Designing a nanobody against a DUF1127 protein

The target was a DUF1127 domain-containing protein from Pseudoruegeria, or possibly one domain of it.

Target sequence: MAYINTAAHNEFAPLRRAAELLEGFKAKRELRRKYLELYNELDALSDRDLNDIGISRYNIADIARKHVYGA

Starting nanobody (VHH): QVQLQESGGGLVQAGGSLRLSCAVSGSGLLVLGMGWYRQAPGKQREFVASINVNGQINYRDSVKGRFTISRDNAKNTVYLQMNSLKPEDTAVYYCNAAVLLSGSGGRIYSYWGQGTQVTVSS

The predicted pose of the binder on its target:
């Protein structure tokens, strides 16, 4: 079968950029979803549970962020 | 689903060193804290060391200065570096982890490893 011109994938750079932006958006939305889920589960812990493991309720956001985003 | 695997035990002469490892495996989990306990024959299980998700560390007084606990967050692995070992340190060492499971509704579960034998000869 005839070869598709290898430059053709580059000739559609605007469409490839749009697809790349969409995938980036989806990835960010998935990470935010995971972060919010984890934050809510940590926030649902009682003050006793948090104290027993030695973490402050004020640190929950940081803990969730570091776990989901790695920083 | 959640499993803890200890390693690094063995036979060592007094004054020697050993490094224990404990890895937590499973998906959808956050390890909030990990620790080591030990049990010698005929004695109750006793706390040795712990480290939580914020890096706060506690030691049993008799091991302070000789044992060092550390954690590799990327691997969900805790280590216990045991230096200046004494015959009194002879025991089965157990790893423990406090884990938050995704979808649990904010519940903490405690898991234990199978234990690894540490024997210190005089």
């Amino acid at each position: 079968m005839a070869y598709i011109n290898t430059a053709a994938h580059n000739e559609f750079a605007p469409l490839r950029r749009a697809a790349e932006l969409l995938e980036g958006f989806k990835a960010k939305r998935e990470l935010r979803r995971k972060y919010l889920e984890l934050y809510n589960e940590l926030d649902a812990l009682s003050d006793r549970d948090l104290n027993d493991i030695g973490i402050s309720r004020y640190n929950i956001a940081d803990i969730a962020r570091k776990h989901v985003y790695g920083a | 689903q959640v499993q803890l695997q200890e390693s690094g035990g063995g036979l060592v002469q007094a004054g020697g060193s050993l490094r224990l490892s404990c890895a937590v495996s499973g998906s959808g989990l956050l390890v909030l804290g990990m620790g080591w306990y030990r049990q010698a024959p005929g004695k109750q299980r006793e706390f040795v060391a712990s480290i939580n998700v914020n890096g706060q560390i506690n030691y049993r007084d008799s091991v302070k200065g000789r044992f060092t606990i550390s954690r590799d967050n990327a691997k969900n692995t805790v280590y216990l570096q045991m230096n200046s070992l004494k015959p009194e340190d002879t025991a089965v060492y157990y790893c423990n982890a406090a884990v938050l499971l995704s979808g649990s509704g904010g519940r903490i579960y405690s898991y234990w490893g199978q234990g690894t034998q540490v024997t210190v000869s005089s």

The site was mostly helical. It combined the target's hydrophobic L38, L42 and I63 with polar residues such as E37, E41, D49 and H67, while L45, G54 and I55 lay in loops. Residues were numbered sequentially along each chain, not by an antibody scheme. No affinities were measured, and all structures and outcomes here were predictions. Each mutant was made from the current lead, the best nanobody so far, and compared with it.

1. S102->I replaced a CDR3 serine that only grazed target E37 and E41. The change was predicted to be beneficial and was carried forward. I102 rested against target E37 and L38, although binder S104 lost its backbone hydrogen bond to target E41. The added nonpolar contact with the helix probably outweighed that loss.

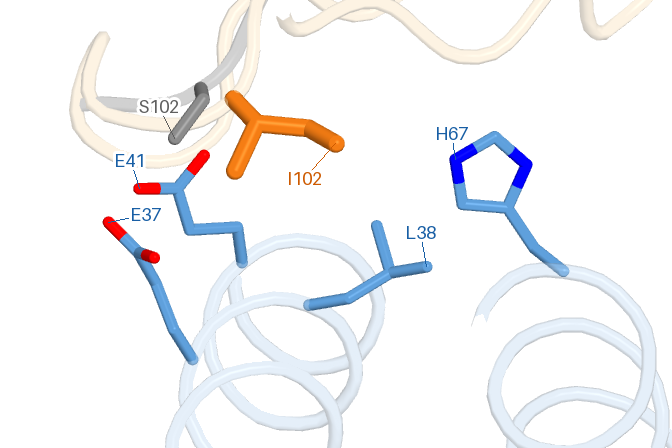
S102->I near target E37, L38, E41 and H67, with the old side chain gray, the new one orange and target residues blue. Each close-up shows one of several predicted models, with close polar atoms joined by dashes; some don't hold up in repeat predictions, and the text doesn't count them.

2. N52->V altered a CDR2 asparagine that hydrogen-bonded to the backbone of target I53 and G54. This mutant was a poorer predicted binder. Valine lay against target I53 and I55, while binder V53 lost its contact with I55. A valine side chain cannot form hydrogen bonds, and its packing apparently did not replace them.

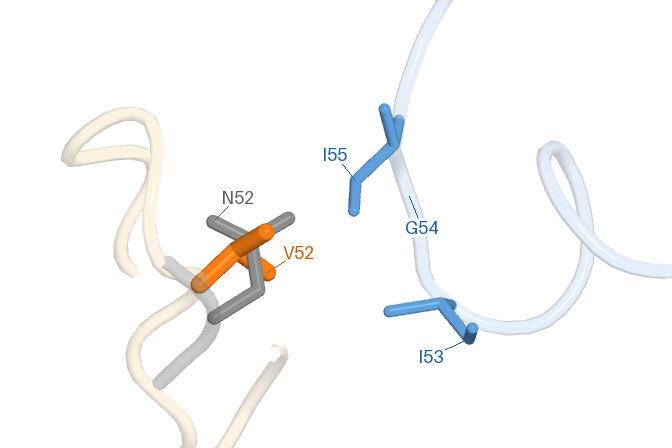
N52->V beside target I53, G54 and I55.

3. L101->K, G103->K and G105->H came together in CDR3. L101 had brushed target E41, G103 had made a backbone hydrogen bond to it, and G105 had lightly touched target E41 and A44. The combination was predicted to be harmful. K101 remained peripheral, K103 kept the bond and reached target E37, and binder H105 and G106 gained backbone bonds to E41. These added contacts did not explain the decline.

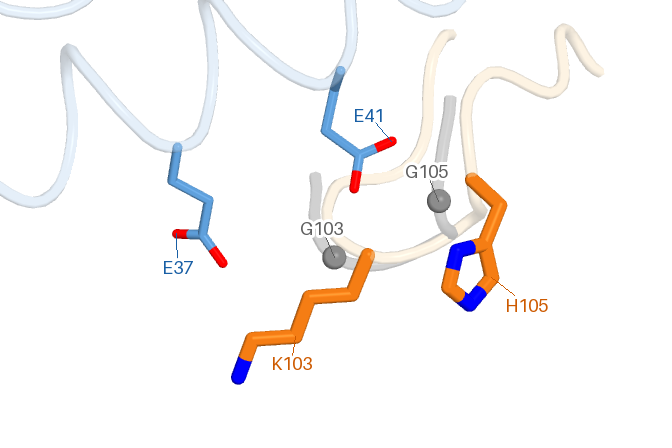
G103->K and G105->H with target E37 and E41.

4. L30->Y changed a CDR1 leucine nestled against target L38, L42 and H67. The mutant was expected to be a far weaker binder. It could not be placed reliably on the target, perhaps because the larger ring and its hydroxyl did not fit this mostly hydrophobic patch.

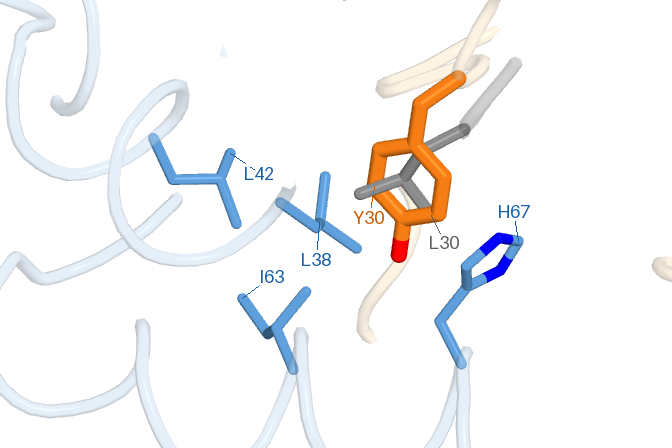
L30->Y with target L38, L42, I63 and H67.

5. L101->Y replaced the CDR3 leucine that skimmed target E41. The result was a poorer predicted binder. Tyrosine made equally little contact, while binder S104 and G105 gained backbone hydrogen bonds to E41. The cause was unclear, but extra bonds to this glutamate had again failed to signal a better design.

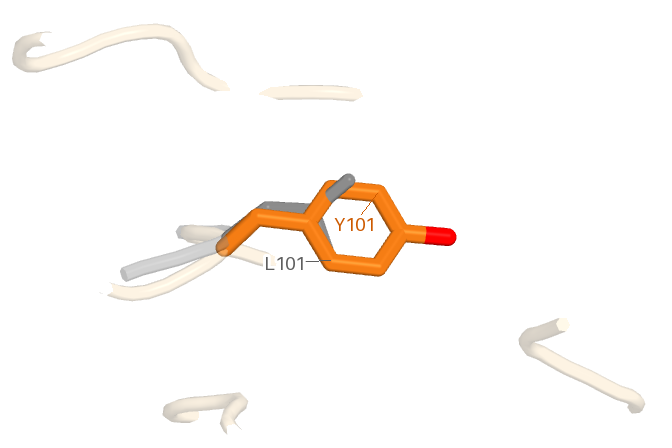
L101->Y in the binder's CDR3.

6. L32->Y, V53->Q and G106->Y spanned all three CDRs. L32 had leaned on target I53, V53 on target I55 and I63, and G106 had faint contact with target E41, A44 and L45. Together they were predicted to be strongly deleterious, and no dependable bound arrangement emerged. Crowding by either tyrosine, or a polar amide facing isoleucines, could have been responsible.

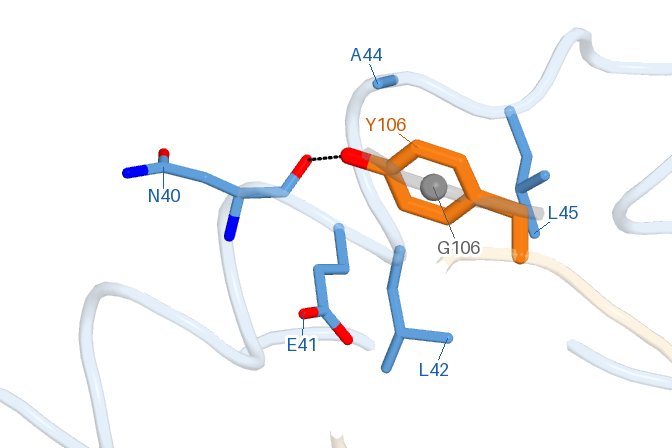
G106->Y near target N40, E41, L42, A44 and L45.

7. A98->K lengthened a CDR3 residue that scarcely reached target I53. Expected to be a stronger binder, this mutant became the current lead. K98 made fuller contact with I53, plausibly because the methylene chain of lysine can serve as a hydrophobic surface despite its charged tip.

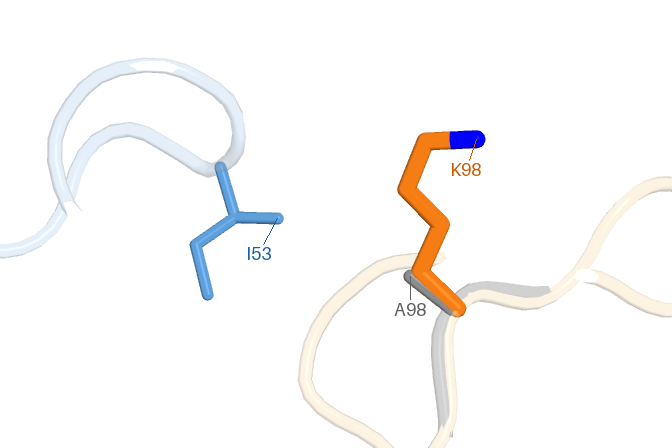
A98->K beside target I53.

8. L30->H replaced the CDR1 leucine seated against target L38, L42 and H67. The change was predicted to be very harmful, leaving the binding geometry uncertain. Histidine and tyrosine both bring flat rings with polar groups, which suggested that this patch needed the shape or the purely nonpolar surface of leucine.

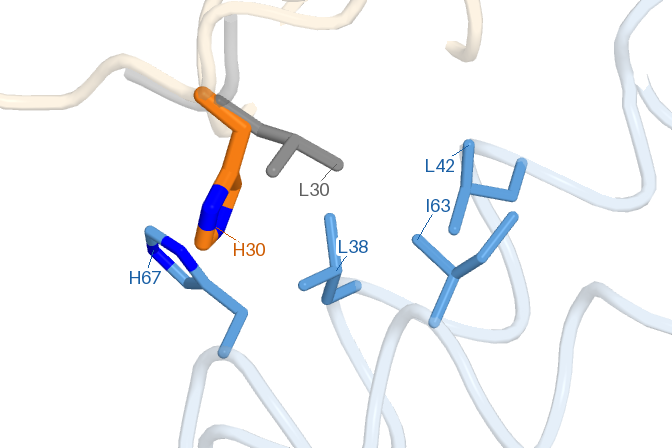
L30->H laid onto the earlier design's pose, with target L38, L42, I63 and H67.

9. L29->I swapped a CDR1 leucine in marginal contact with target H67 for its isomer. This was predicted to be neutral and was not kept. I29 stayed at the edge of the interface, which probably made the different branching unimportant. Binder L32 gained contact with target I55, to no evident benefit.

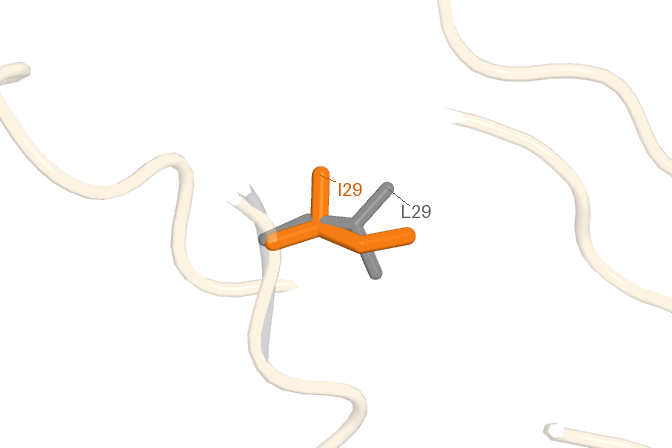
L29->I in the binder's CDR1.

10. L29->E put an acid in place of the same leucine, which had only grazed target H67. This mutant was expected to be a weaker binder. Its contacts resembled those of the isoleucine mutant, including binder L32 against target I55, so they did not explain the difference. A negative charge may have been unwelcome near a site with several acidic residues.

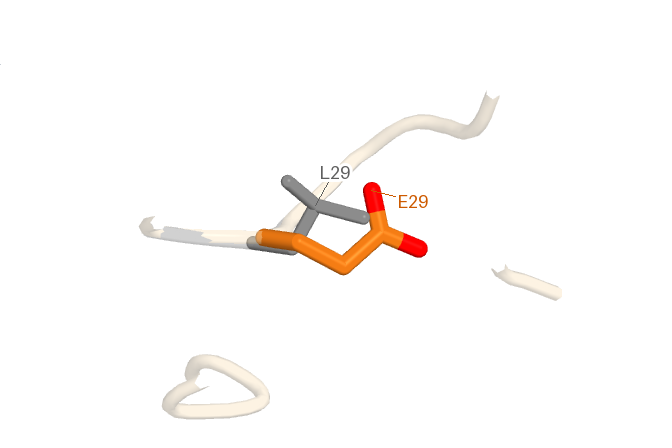
L29->E in the binder's CDR1.

11. G106->S added a small side chain where CDR3 had lightly touched target E41, A44 and L45. The change was predicted to be harmless but brought no advantage, so glycine stayed. S106 pressed against target E41 and hydrogen-bonded to its backbone. Binder N54 also bonded to target N59, and binder I108 met target D49. The cost of removing water from polar groups may have offset these gains.

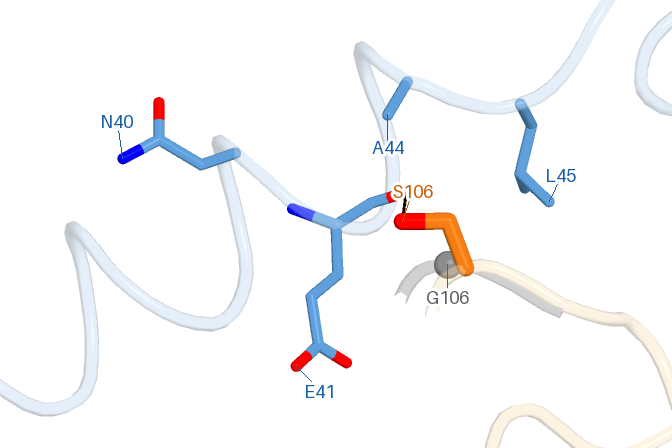
G106->S near target N40, E41, A44 and L45.

12. K98->W replaced the CDR3 lysine lying along target I53. The mutant was a far poorer predicted binder. W98 kept no consistent contact with the target, although binder S104 regained its backbone bond to target E41. Since both small alanine and flexible lysine had been accommodated, the rigid indole was probably too bulky for this position.

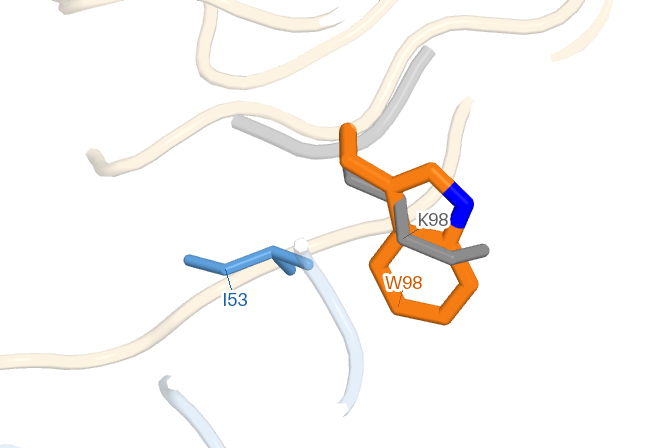
K98->W with target I53.

13. G33->L, N54->L and S104->Y changed one residue in each CDR. G33 had no lasting target contact, N54 had skimmed target G54, I55, N59 and I63, and S104 had brushed target E41. The set was predicted to be helpful, and all three changes entered the current lead. L33 settled against target I53 and L54 against target I55, N59 and I63, while Y104 remained peripheral. Binder L100 and I108 picked up contacts with target E41 and D49 respectively, and binder K98 lost target I53. Wider hydrophobic coverage by the leucines was a plausible reason, but none of the changes was tested alone.

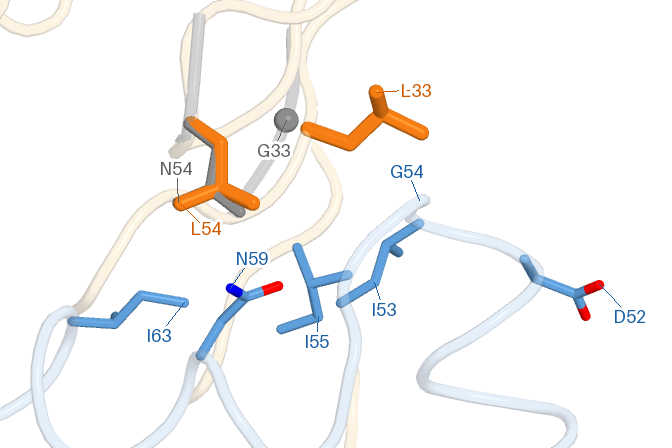
N54->L and G33->L with target D52, I53, G54, I55, N59 and I63.

14. L32->V, L54->R and L100->I replaced a leucine in each CDR. L32 had rested on target I53, L54 on target I55, N59 and I63, and L100 on target E41 and L42. The combination was predicted to be neutral and was set aside. V32 and R54 kept the same partners, while I100 shifted to target L42 and L45. Packing seemed broadly preserved, with the arginine stem perhaps standing in for leucine, though opposing effects could also have cancelled.

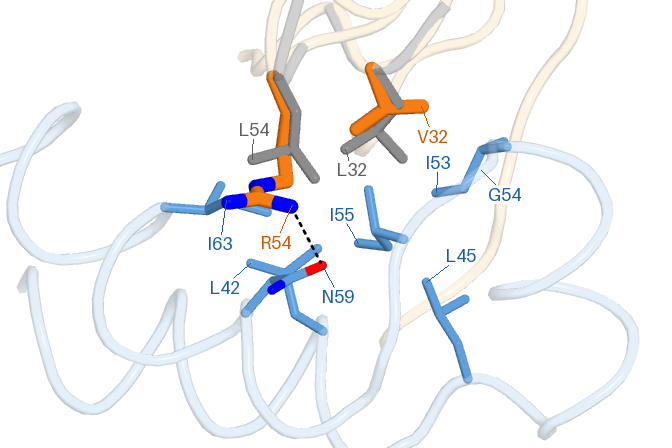
L54->R and L32->V with target L42, L45, I53, I55, N59 and I63.

15. I108->L altered a CDR3 residue that sat against target L45, D49 and I53. The mutant was expected to bind about equally well, and the current lead stood. L108 retained only D49 and I53, while binder L32 gained target L42 and binder K98 regained target I53. Hydrophobic contact appeared to have been merely redistributed.

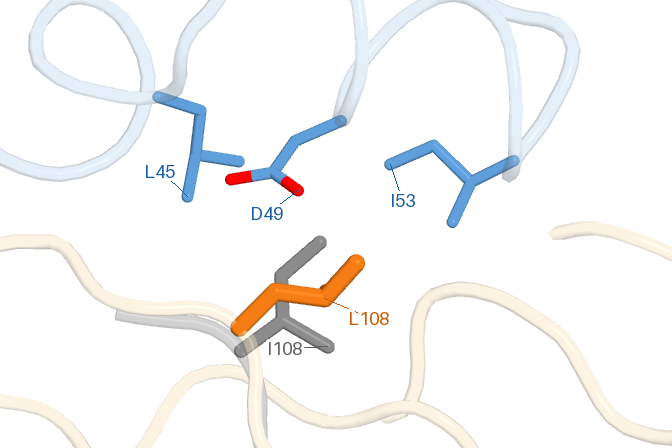
I108->L beside target L45, D49 and I53.

16. R107->K exchanged a CDR3 arginine that hardly reached target L45. Predicted to be neutral, it was not adopted. Lysine kept both the faint contact and the positive charge, which probably explained the similar result.

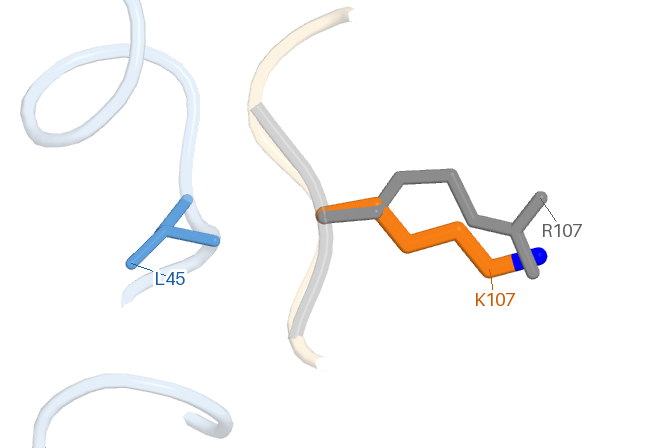
R107->K near target L45.

The best design overall was mutant 13, a far better predicted binder than the starting nanobody, with a confidently modelled interface. It carried G33->L, N54->L, A98->K, S102->I and S104->Y.

Final sequence: QVQLQESGGGLVQAGGSLRLSCAVSGSGLLVLLMGWYRQAPGKQREFVASINVLGQINYRDSVKGRFTISRDNAKNTVYLQMNSLKPEDTAVYYCNAKVLLIGYGGRIYSYWGQGTQVTVSS

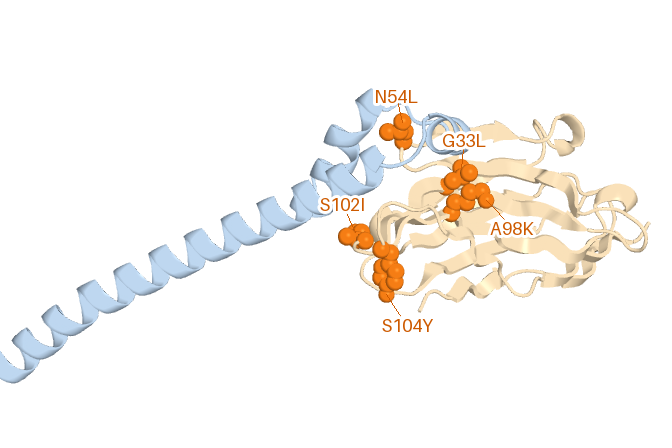
The final complex, with the target pale blue, the binder pale orange and side chains that differ from the start as orange spheres.

The predictions favored a binder that covered this site with aliphatic side chains. Binder L30, L100 and I102 covered the target helix from E37 to L42, with L30 also reaching target H67. Binder L32, L33 and I108 gathered around target I53, and binder V53 and L54 met target I63. Hydrogen bonds from binder N52 to the target backbone, and from the backbone of binder G103 to target E41, completed the interface. Lysine was the best residue tried at binder position 98, although its contact did not persist in the final model.

Conservative changes at binder positions 29, 107 and 108 were predicted to be tolerated. The predictions argued against polar rings at 30, valine in place of the hydrogen-bonding N52, tryptophan at 98, glutamate at 29 and tyrosine at 101. Every predicted improvement came with new nonpolar contact, whereas no mutant that added hydrogen bonds to target E41 was a better predicted binder.